Side-chain changes in a minibinder against a NIPSNAP domain-containing protein

The target is a NIPSNAP domain-containing protein from Ostreidae.

Target sequence: KMAANALLKNGKVIARSFAQASSIRSLHNDKVYELRTYSIKPKNFKEFYDLSVEHMHLRTNHSKLVGYWTSEIGGIFDMVHIWEYDNLQHRAKVRQAMTGDQEWSSKYISKVFPMMERLENVLLKLDSKSSLEQTNTGGVYEICCTEKPLKELPNTKGDGQLLGTFSTLIGSLNTSYQLWYHKSLDALVSSADLGTYGTHSTKSRLLLPTPWSPMK

Starting binder sequence: SRSAIVSLLEEDEFRQTLRDFAREYGMTDPALIDRLLDALQEFVAESDYEDANLLNFIFYLEENGESDLAALVGDGRGARRAAEKYFKVMFDL

All structures and binding effects here are computed rather than measured, and may be mistaken.

1. The predicted verdict on Ile5Thr is greatly reduced binding compared with the starting binder, our first parent sequence. Ile5, in the binder's first helix, rests against target Thr99, whereas the threonine variant cannot be placed reliably on the target. Threonine keeps the branched shape but is smaller and more polar, which suggests that this contact needs a substantial nonpolar surface.

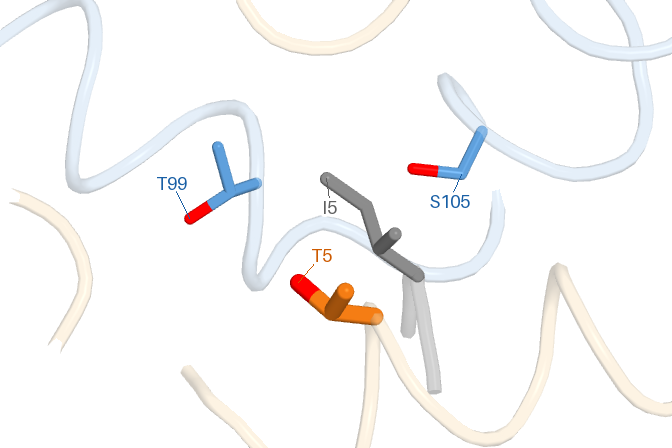
Ile5Thr laid onto the parent's pose, with the old side chain in gray, the new one in orange, and target Thr99 and Ser105 in blue. Dashes in these pictures mark polar contacts in a single prediction; the description keeps to bonds found in a majority of the models.

2. The computed effect of Phe21Ser on binding, judged against the parent sequence, is a large improvement. Both residues touch target Phe113 from helix 2, but the surrounding contacts differ. Binder Phe14 and Lys85 now lie against Phe113, while binder Tyr86 largely loses touch with it. Lys85 also moves its hydrogen bond from the backbone of target Glu117 to that of Phe113. Removing a bulky ring may let the neighbors settle better around this target residue. Ser21 is carried forward.

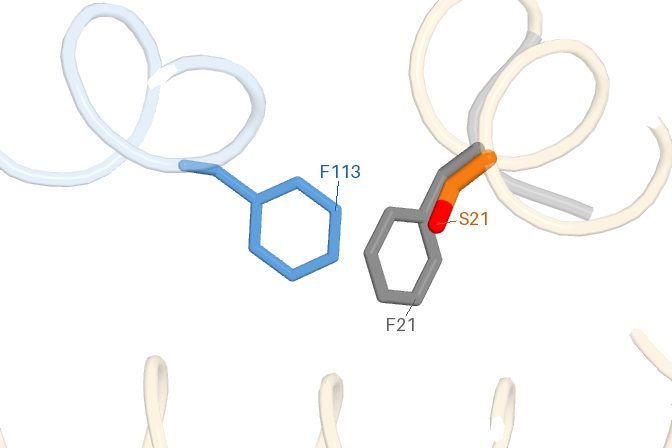
Phe21Ser beside target Phe113.

3. For Glu13Tyr, the model expects binding to fall sharply. Glu13, in helix 2, only grazes target Lys111, yet the tyrosine variant has no dependable bound arrangement. Lost charge attraction or an awkwardly placed ring could contribute, but so slight a contact does not explain the size of the drop.

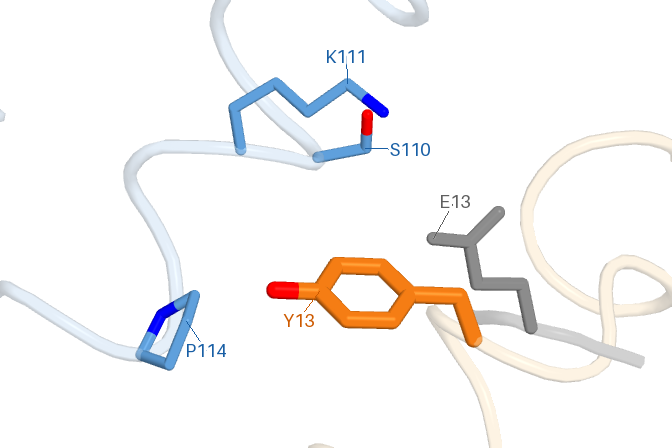
Glu13Tyr laid onto the parent's pose, near target Ser110, Lys111 and Pro114.

4. The Ala4His variant is predicted to engage the target far less strongly than the parent sequence does. Ala4, in helix 1, nestles against target Gly100 and Gln102, and its backbone forms a hydrogen bond with that of target Thr99. With histidine, the model finds no convincing fit. Where two backbones approach this closely, there is probably little room for a ring.

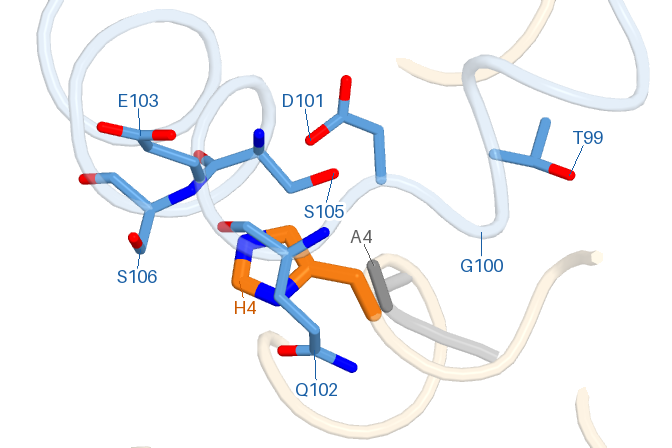
Ala4His laid onto the parent's pose, with target Thr99 through Glu103, Ser105 and Ser106.

5. With Ala4Met in place, modelled binding is much weaker than for the parent sequence. Alanine's close fit against target Gly100 and Gln102 again gives way to an uncertain placement. Methionine is flexible and nonpolar, unlike histidine, so the likeliest shared problem is size.

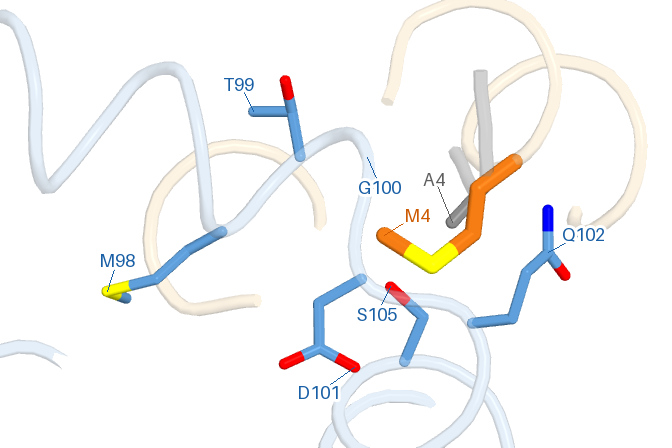
Ala4Met laid onto the parent's pose, with target Met98 through Gln102 and Ser105.

6. The model's verdict on Lys85Val is severely reduced binding. From helix 6, Lys85 lies along target Phe113 and Met116 and forms hydrogen bonds with both backbones, although it also sits near the like charge of target Lys41. The valine variant yields no trustworthy complex. Valine removes the repulsion but has neither lysine's reach nor its amino group, and those appear to matter more.

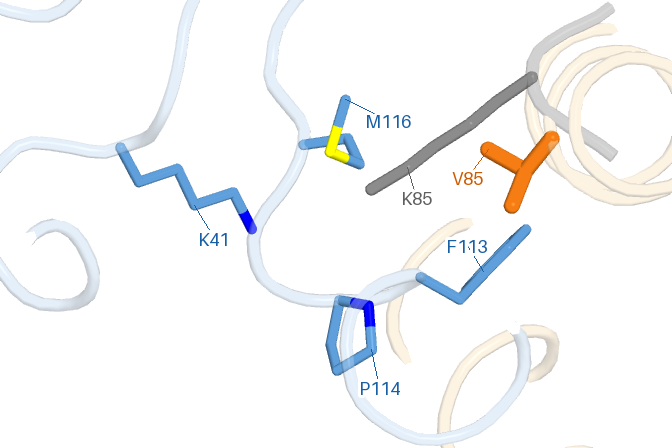
Lys85Val laid onto the parent's pose, among target Lys41, Phe113, Pro114 and Met116.

7. The predicted effect of Val89Met on binding, judged against the parent sequence, is a large reduction. Val89, in helix 6, touches target Phe113. Methionine keeps that contact and also reaches target Val112, Met116 and Leu119, so the contacts alone do not account for the loss. The longer chain may fit only with strain: touching more of the target need not mean fitting it better.

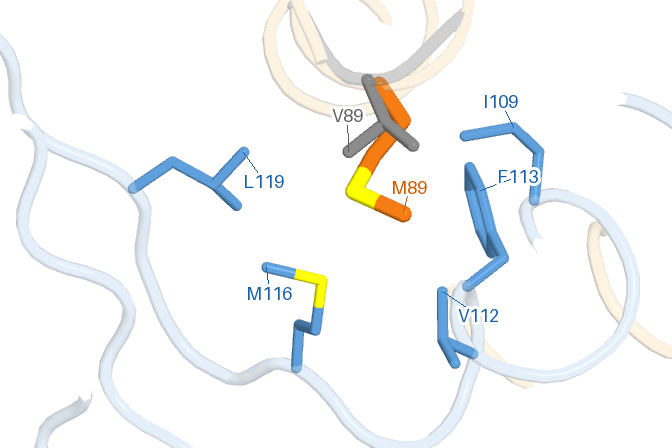
Val89Met with the parent laid onto the variant's pose, among target Ile109, Val112, Phe113, Met116 and Leu119.

8. For Phe14Tyr, the model expects binding to fall steeply. Phe14, in helix 2, presses against target Ser110 and Phe113, and with tyrosine the binder's position becomes uncertain. The only addition is a hydroxyl group, which may crowd the site or be buried without a hydrogen-bonding partner.

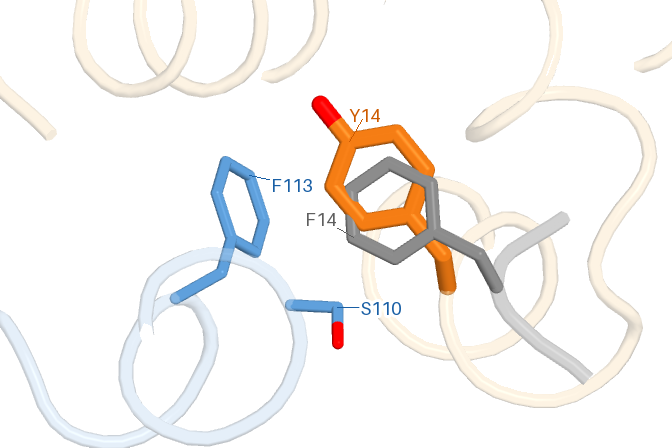
Phe14Tyr laid onto the parent's pose, beside target Ser110 and Phe113.

9. The Tyr86Phe variant is expected to engage the target more strongly than the parent sequence does. Either ring, projecting from helix 6, only brushes target Phe113, while elsewhere binder Leu8 gains a contact with target Ser106. The local contacts offer no clear explanation, though dropping the hydroxyl may help the binder's helices settle. Phe86 joins Ser21 in the parent sequence.

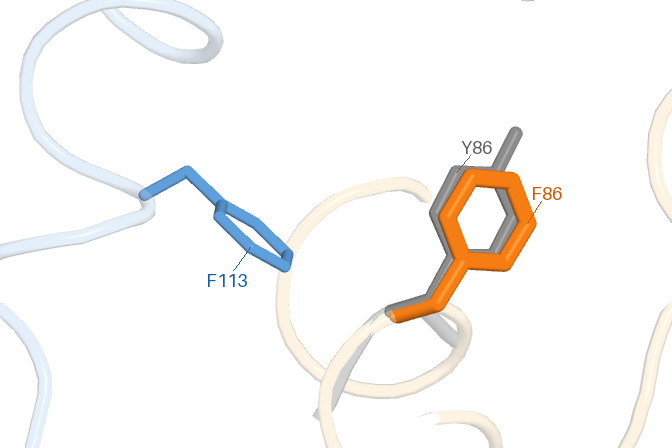
Tyr86Phe with the parent laid onto the variant's pose, beside target Phe113.

10. With Phe59Leu in place, computed binding is about the same as for the parent sequence. Neither residue at this helix 4 position keeps a steady contact with the target, although the binder shifts in the model. A smaller nonpolar side chain seems tolerable here, but the parent keeps Phe59.

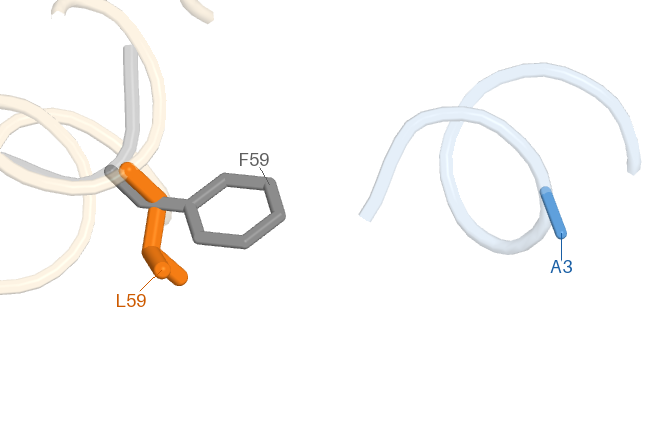
Phe59Leu, shown with target Ala3.

11. The predicted verdict on Phe86Met is greatly reduced binding. Phe86 makes only glancing contact with target Phe113, yet methionine leaves the complex poorly defined. Since both tyrosine and phenylalanine support a bound structure, an aromatic ring may be needed here to brace the binder's own packing.

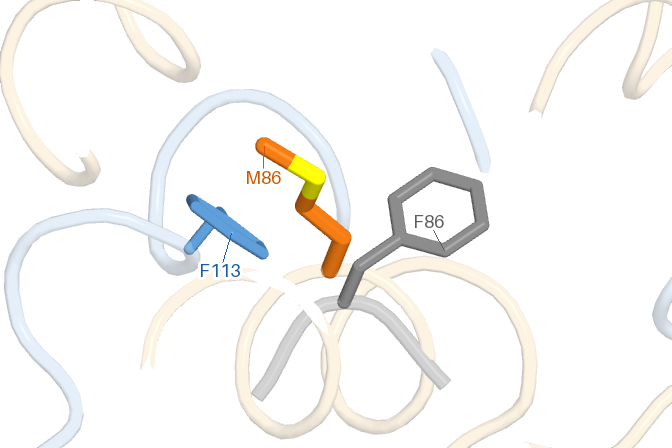
Phe86Met laid onto the parent's pose, beside target Phe113.

12. The modelled effect of Asn56Met on binding, judged against the parent sequence, is neutral. This helix 4 position has no lasting contact with the target before or after the change, which probably explains why exchanging a polar side chain for a nonpolar one matters little. Asn56 stays.

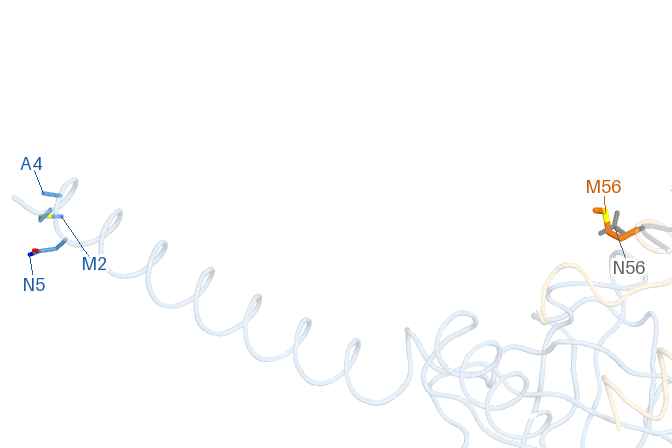
Asn56Met, shown with target Met2, Ala4 and Asn5.

13. For Arg2Asn, the model expects binding to rise. Arg2, in the loop before helix 1, scarcely reaches target Gly100, whereas asparagine forms a hydrogen bond with target Thr99. The binder also shifts, so that its Ser3 makes a backbone-to-backbone hydrogen bond with Thr99 and its Ala4 meets target Asp101. A short polar residue plausibly lets this end sit closer. Asn2 is carried forward with Ser21 and Phe86.

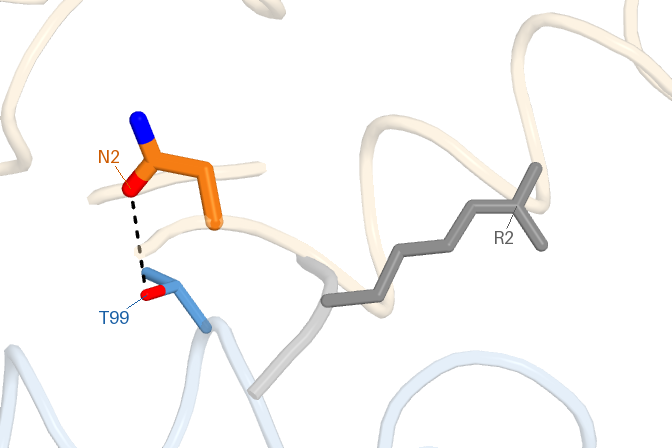
Arg2Asn with the parent laid onto the variant's pose, beside target Thr99.

14. The Ile5Ala variant is predicted to engage the target far less strongly than the parent sequence does. Alanine hardly reaches target Thr99, on which isoleucine rests. The binder's Asn2 and Ser3 lose their hydrogen bonds to Thr99, and its Ala4 parts from target Asp101. New backbone hydrogen bonds, from binder Ser1 to target Thr99 and binder Ser3 to target Gln102, apparently do not compensate. As with Ile5Thr, the inference is that isoleucine's nonpolar bulk seats helix 1.

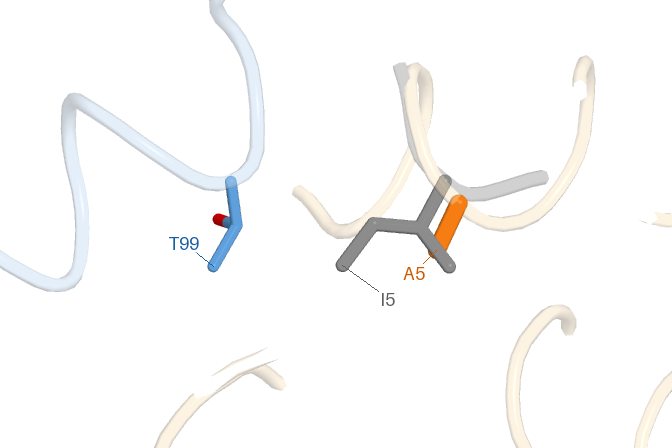
Ile5Ala beside target Thr99.

15. With Leu93Met in place, expected binding is about the same as for the parent sequence. Leu93, the binder's last residue, sits among target Tyr38, Tyr108, Ile109, Met116 and Leu119, with a hydrogen bond from its backbone to target Arg95. Methionine preserves all of these and adds target Phe48 and Val112, while binder Thr17 gains contact with target Phe113. The pocket seems to accept either nonpolar chain without rewarding the extra reach, and Leu93 stays.

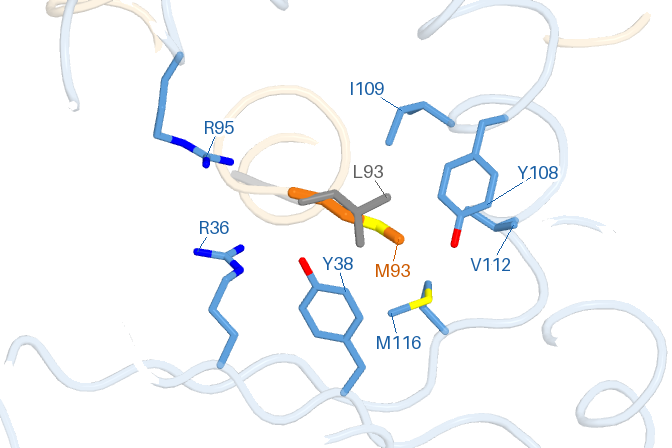
Leu93Met among target Arg36, Tyr38, Arg95, Tyr108, Ile109, Val112 and Met116.

The best design overall combines Arg2Asn, Phe21Ser and Tyr86Phe. It is predicted to bind far better than the starting binder, and its interface is modelled with confidence.

Final binder sequence: SNSAIVSLLEEDEFRQTLRDSAREYGMTDPALIDRLLDALQEFVAESDYEDANLLNFIFYLEENGESDLAALVGDGRGARRAAEKFFKVMFDL

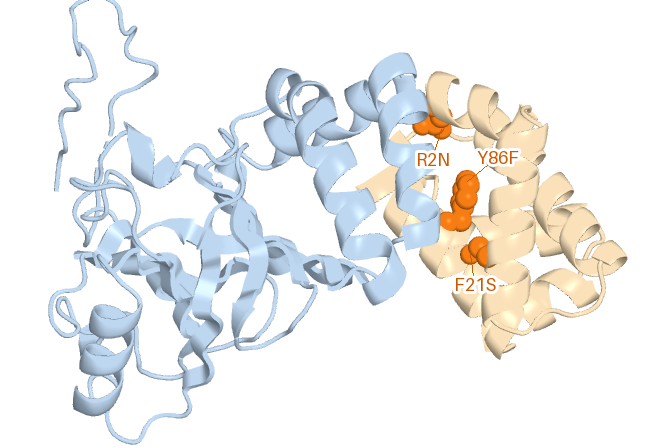
The whole final complex, with the target in pale blue, the binder in pale orange, and the side chains from Arg2Asn, Phe21Ser and Tyr86Phe as orange spheres.

The predictions favor a binder that covers three areas of this target. Around target Thr99 to Gln102, they favor a short hydrogen-bonding residue at binder position 2, a very small one at 4 and isoleucine at 5. Around target Phe113, they favor phenylalanine at binder position 14, a small serine at 21, a lysine at 85 that reaches the target's backbone, and a compact valine at 89. Position 86 does best with an aromatic ring lacking a hydroxyl. In the pocket lined by target Tyr38, Ile109 and Met116, either leucine or methionine serves at binder position 93.

On the binder, the predictions argue against extra bulk at 4, 21 or 89, smaller residues at 5, tyrosine at 13 or 14, valine at 85 and loss of the ring at 86. The changes tried at 56 and 59, which make no steady contact with the target, are predicted to matter little.